# Mutations in a minibinder against a clostridial Rrf2 family protein

A helical tyrosine, set among lysines and arginines, is the most distinctive residue of this site on an Rrf2 family protein from Clostridia. A 76-residue minibinder was modelled against the site, facing it with its second and third helices. All structures and binding effects described here, however reasonable they seem, were computed and not measured.

Target sequence: MMITRESDYAIRIIRALKDGELLPLEQICQRELVPKQFAYKILKKLERSGLVSIRRGAGGGCILNRSLADLTLLDIIKAADEEFFLNPCLDSQYHCGYAASFDGCKVHCELARVQRVLEEELKRTSLDRLFNESG

Starting binder sequence: GLSEAEIFEKILEELEEIIDEIEEGEYDEDLVEKAEEIVENSQDKYSEALNYGDELPDDIKEYYENLLDRFFKERN

This is the structural model for those sequences.
Amino acid sequence: MMITRESDYAIRIIRALKDGELLPLEQICQRELVPKQFAYKILKKLERSGLVSIRRGAGGGCILNRSLADLTLLDIIKAADEEFFLNPCLDSQYHCGYAASFDGCKVHCELARVQRVLEEELKRTSLDRLFNESG
Amino acid sequence: GLSEAEIFEKILEELEEIIDEIEEGEYDEDLVEKAEEIVENSQDKYSEALNYGDELPDDIKEYYENLLDRFFKERN
Repeated sequence: MMITRESDYAIRIIRALKDGELLPLEQICQRELVPKQFAYKILKKLERSGLVSIRRGAGGGCILNRSLADLTLLDIIKAADEEFFLNPCLDSQYHCGYAASFDGCKVHCELARVQRVLEEELKRTSLDRLFNESG
Repeated sequence: GLSEAEIFEKILEELEEIIDEIEEGEYDEDLVEKAEEIVENSQDKYSEALNYGDELPDDIKEYYENLLDRFFKERN
């Protein structure tokens, strides 16, 4: 498993908005090299998650709804990507025939532990530090 | 059945009809909202094509980019 295209572009969109500006979508795409063919869907996911607001019409665009000090990469990834799991069996909607048949699965338990460590690591650095630190 | 490119082209034809209507009339929030839903769905389909390695024809890609440019003008 790797960071998806959707998550990568979502992180770039949030980075374009880091200074608190209201930016048109086309300008976000141009600054961060996000293709227009992907940008609108990702932006709507970010809006639904409460991370951005989108305004229609002349003088419109996109702006952050949250402080970057309160956000991490995991927040962006979860907003943009419904399936951020090391293995399908970690998704609560997944049905595992082995676990149902054999009263549990030790591989599932170990992967769940590793998944938690991955998520904790992604939460360590706030986006204000990530996007605004020198050097 | 229809190929992935033919399905995508039908989505684009629907989008164009809505964009044409928006461009010809006074602002209609319901039409803009419908266009937004179609654009979001089209971006799902576009992403699926790239993930499976399906290459859309160049003329379809150009048509899509033109429609997106027109949508962004009407949107903001």

Each variant was made from, and compared with, the parent sequence, meaning the best design up to that point. Residues belong to the binder unless identified as the target's.

## 1. E65→T

E65, in helix 3, only grazed target Q37. The predicted effect of threonine was negative, and the mutation was dropped. The variant could not be placed on the target with confidence, which so marginal a contact did not explain.

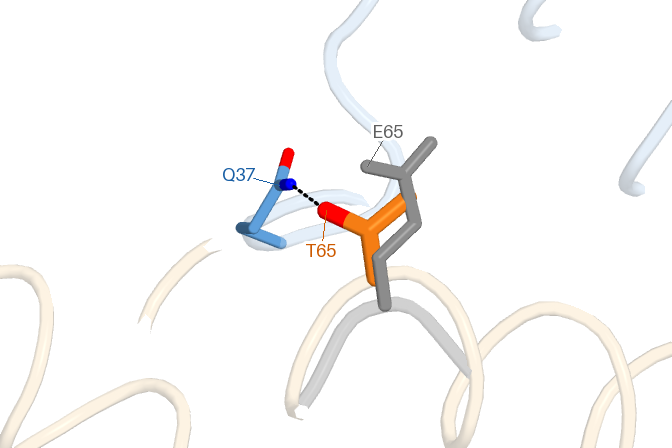
E65→T beside target Q37, with the old side chain in gray, the new one in orange and the target in blue. Here and below, any dashes link polar atoms that lie close in one sampled model; some don't hold up in repeat predictions, and the text doesn't count them.

## 2. E33→W/L68→S

E33, in helix 2, brushed target R56, while L68, in helix 3, rested against target K36 and Q37. The calculation disfavored the pair. No reliable binding position emerged, possibly because serine lacked leucine's nonpolar bulk, although the tryptophan may also have contributed.

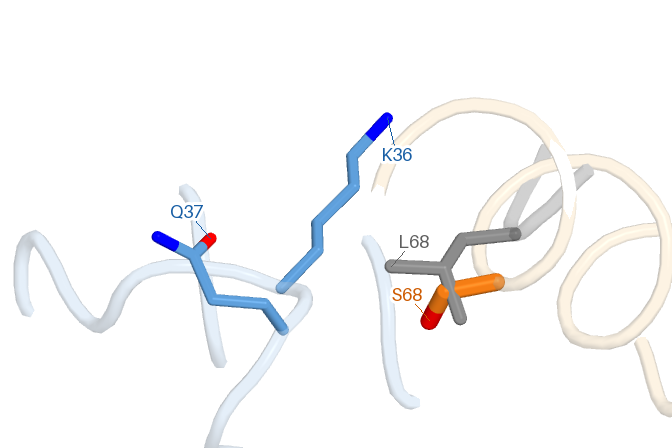
L68→S with target K36 and Q37.

## 3. V32→Y/Q43→Y

In helix 2, V32 lay just within reach of target R56, and Q43 hydrogen-bonded to the target backbone at K36, Q37, Y40 and K41. This variant had a negative predicted effect. Its placement was uncertain. A tyrosine ring probably could not reproduce the glutamine's hydrogen bonds, but neither mutation was examined alone.

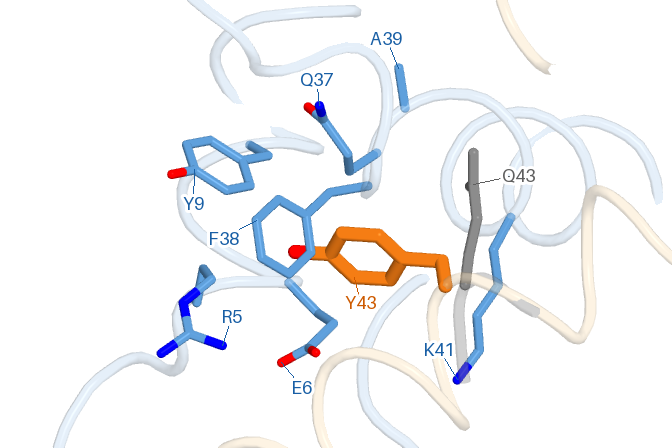
Q43→Y, superimposed on the parent's pose, near target R5, Q37, F38 and K41.

## 4. E4→D/E62→K

Neither E4, in helix 1, nor E62, in helix 3, had a consistent partner on the target. The predicted effect was neutral. The replacements also stayed clear of the interface, which likely explained why even a charge reversal was tolerated.

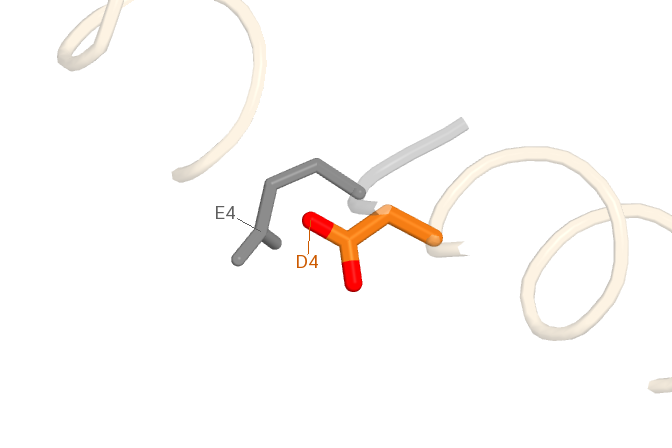
E4→D, with no target residue near enough to be shown.

## 5. Y46→N/L68→N

Y46, in helix 2, lay against target Q37 and F38, and L68 against target K36 and Q37. The asparagines were disfavored by the calculation. No well-defined complex resulted, suggesting that short polar groups were poor substitutes for one or both larger side chains.

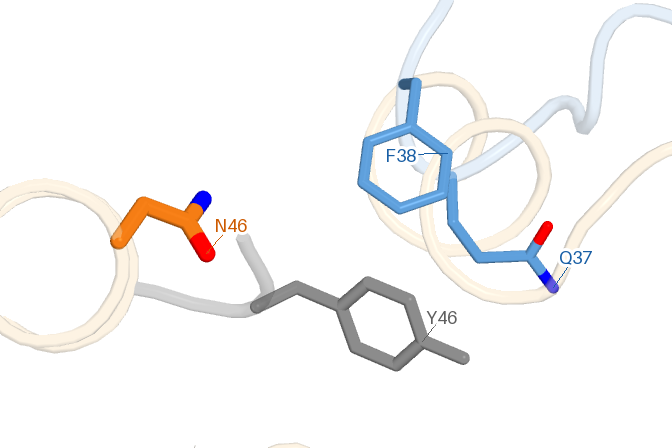
Y46→N, overlaid on the parent's pose, with target Q37 and F38.

## 6. E33→D/R75→I

E33 made only glancing contact with target R56. R75, in helix 3, lay against that same arginine, and its backbone hydrogen-bonded to that of target G57. The predicted effect was strongly positive, and this variant became the parent sequence.

D33 formed a salt bridge with target R56, while I75 settled against target L25 and Y40 and kept the backbone bond. Elsewhere, Y27 gained a hydrogen bond to target R56 and E36 a salt bridge to target K44, though E40 lost contact with target K41. Replacing charge repulsion with attraction and nonpolar packing probably helped, but each mutation's share was unresolved.

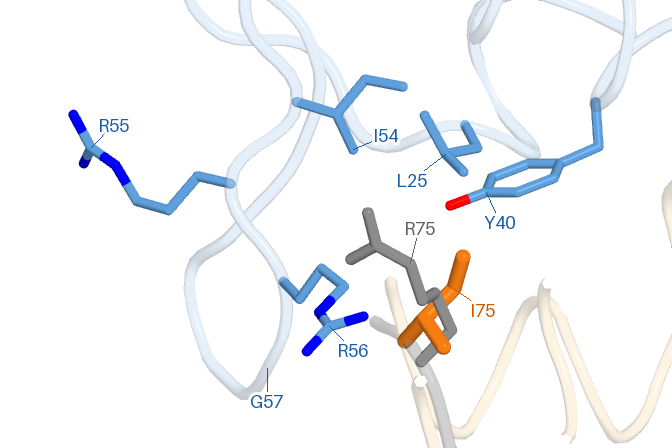
R75→I among target L25, Y40, R56 and G57.

## 7. L50→V

In the new parent sequence, L50 of helix 2 contacted target F38. The calculation favored valine, which was carried forward. V50 touched both R5 and F38 of the target, and neighboring N51 gained a hydrogen bond to target R5. The shorter side chain may have let that arginine approach more closely.

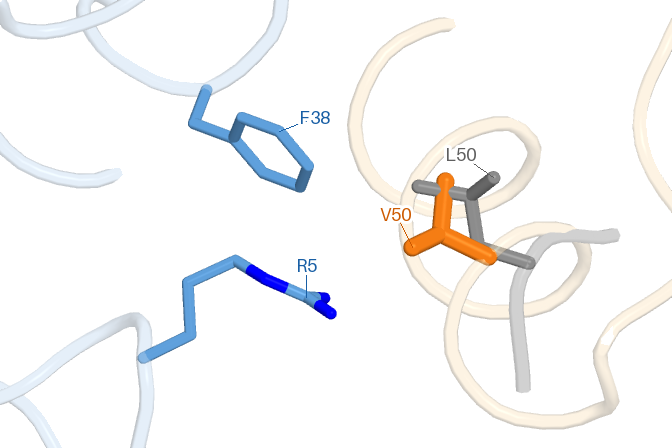
L50→V with target R5 and F38.

## 8. E40→L/E74→I

E40, in helix 2, lay against target K44 and formed a salt bridge with target R48. E74, in helix 3, skimmed target G57. The predicted effect was positive, and both mutations entered the parent sequence.

L40 nestled against target Y40, K41 and K44, whereas I74 remained peripheral. Y27 lost its contacts with target R56, and E36 stopped packing against that residue. Covering the tyrosine ring and the lysines' hydrocarbon stems plausibly outweighed these losses and that of the salt bridge, although leucine was not introduced alone.

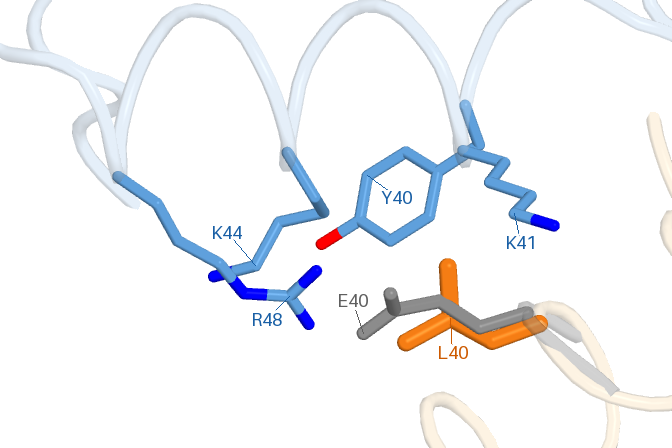
E40→L with target Y40, K41, K44 and R48.

## 9. F71→L

F71, in helix 3, rested on target Y40. Leucine was strongly disfavored by the calculation. L71 made no lasting target contact, and the E36 salt bridge to target K44 disappeared, as did hydrogen bonds from Q43 to the target Y40 backbone and from N51 to target R5. The ring's reach apparently helped to seat the wider interface.

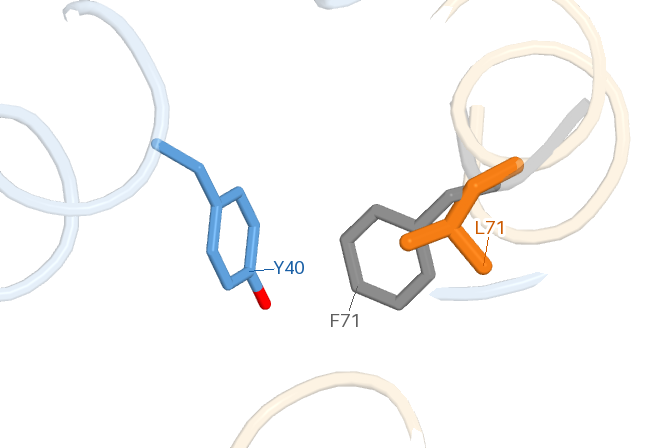
F71→L beside target Y40.

## 10. Q43→G

Besides bonding to the target backbone, Q43 fitted against target Q37, F38 and Y40. Removing its side chain had a large negative predicted effect. Glycine retained only faint contact with target Q37 and F38. The missing amide hydrogen bonds were the likely cause, perhaps compounded by glycine's tendency to loosen helices.

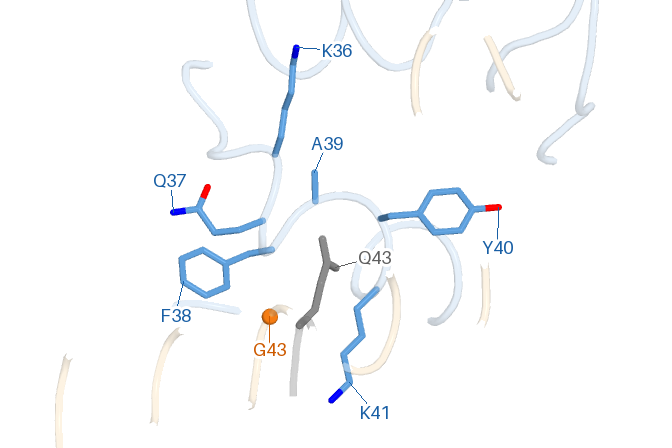
Q43→G with the target segment from K36 to K41.

## 11. E65→N

E65 still sat at the fringe of target Q37. The calculation was essentially indifferent to asparagine, so the parent sequence was retained. N65 was equally peripheral, and added contacts of E36 with target K44 and of F72 with target C29 brought no evident benefit. A negative charge thus seemed unnecessary here.

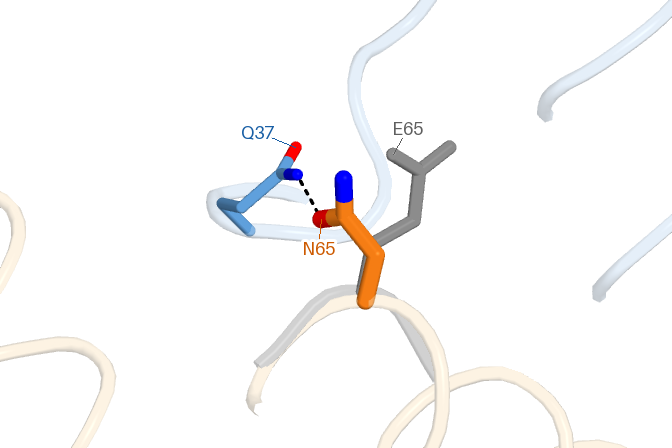
E65→N near target Q37.

## 12. E29→R/Y64→R

E29, in helix 2, formed a salt bridge with target R56, and Y64, in helix 3, leaned on target Q37. Together the arginines had a strongly negative predicted effect.

R29 placed a positive charge beside target R56. R64 hydrogen-bonded to target Q37, including its backbone, but Q43 lost its bonds to the target backbone at K36, Q37 and Y40. Repulsion, disturbance of Q43 or both may have overwhelmed the new bonds.

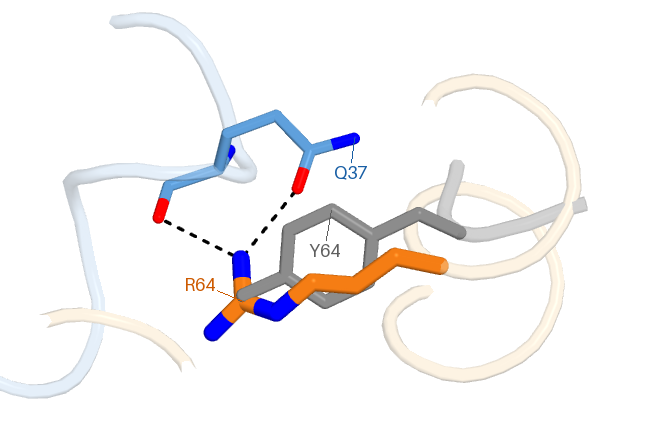
Y64→R with target Q37.

## 13. Y64→A/L68→V

Y64 and L68 both met target Q37, with L68 also reaching target K36. The calculation disfavored the smaller pair. A64 hydrogen-bonded through its backbone to target Q37, V68 kept leucine's partners, and E65 came to rest on target Q37. Since the partners persisted, the cost may have lain in looser packing or valine's poorer fit to a helix.

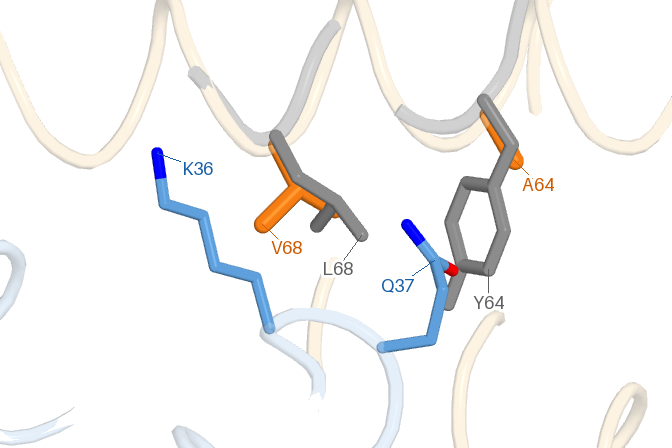
Y64→A/L68→V with target K36 and Q37.

## 14. Q43→W/F71→I

Q43 held the target backbone, and F71 lay against target Y40. The predicted effect was strongly negative, and no dependable arrangement of the complex was found. Either mutation might have sufficed, given that single substitutions at these positions had been costly in variants 9 and 10.

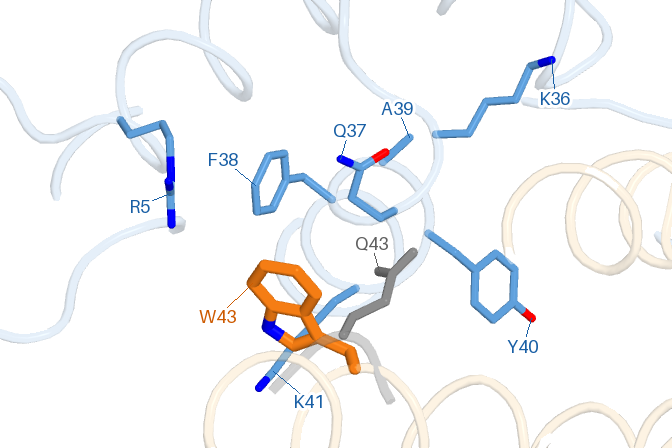
Q43→W near target R5 and the target segment from K36 to K41.

## 15. E29→W/L40→S

E29 paired with target R56, while L40 covered target Y40, K41 and K44. The calculation strongly disfavored this combination. W29 touched target R56 without a salt bridge, and S40 had no stable partner. E36 also lost its salt bridge to target K44, and F72 exchanged target Y40 for target E26. Losses of both charge pairing and nonpolar contact probably contributed.

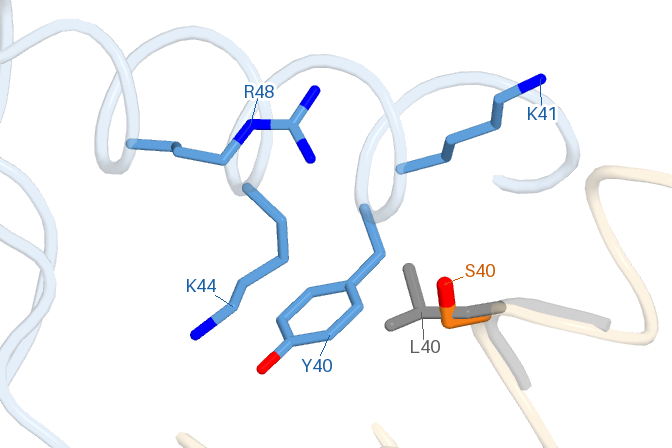
L40→S with target Y40, K41, K44 and R48.

## 16. E29→D

This mutation shortened E29, a salt-bridge partner of target R56. The prediction was about unchanged, and the parent sequence stood. D29 preserved the bridge, suggesting that charge mattered more than length at this position.

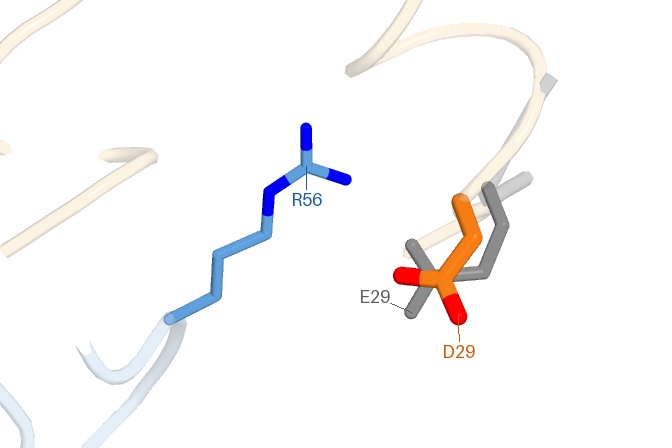
E29→D beside target R56.

## 17. V32→D/I75→F

In the parent sequence, V32 lay against target R56, and I75 against target Y40 and R56. The predicted effect was negative. D32 scarcely reached target R56, and E29 lost its salt bridge to it. F75 kept its contact with target R56 and the backbone bond to target G57, but neither it nor F72 still rested on target Y40. The extra acid may have unsettled its acidic neighbors, or the ring may have fitted less well than isoleucine.

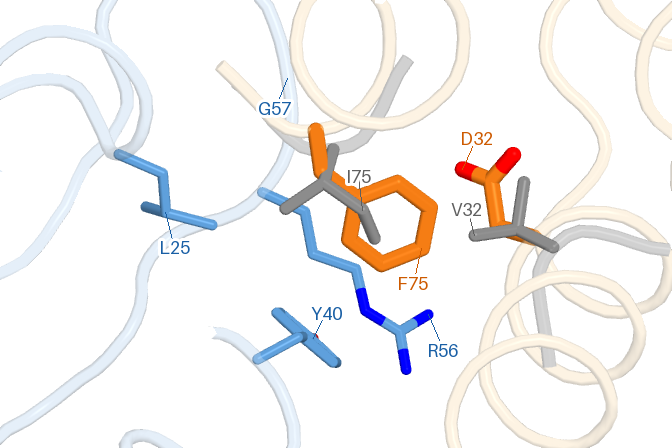
V32→D/I75→F with target L25, Y40, R56 and G57.

## Final design and preferences of the site

Variant 8 was the best design overall, and the calculation strongly favored it over the start. It carried E33→D/E40→L/L50→V/E74→I/R75→I, and its interface was predicted with confidence.

Final binder sequence: GLSEAEIFEKILEELEEIIDEIEEGEYDEDLVDKAEEIVLNSQDKYSEAVNYGDELPDDIKEYYENLLDRFFKIIN

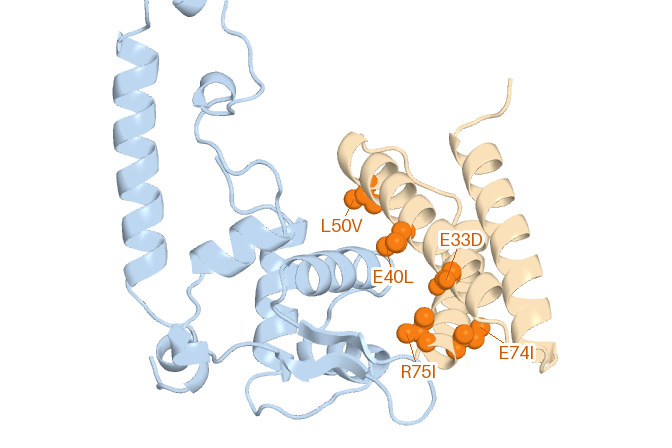
The final complex, with the target in pale blue, the binder in pale orange and side chains that differ from the start as orange spheres.

The predictions favored a binder that held the target backbone with glutamine at position 43 and surrounded target Y40 with nonpolar side chains: V39, L40, I75 and the rings of F71 and F72. Around this center they favored acids facing the target's basic residues, with E29, D33 and E36 at target R56, and E36 also at target K44. Either acid served at position 29. Substantial side chains were preferred around target Q37 (Y46, Y64 and L68, changed only in paired mutations), and valine was preferred to leucine at position 50, beside target F38.

The predictions argued most directly against removing the Q43 amide or the F71 ring. Paired mutations also suggested avoiding positive charge near target R56, a small polar residue at position 40, and new polar contacts gained at the expense of those made by Q43.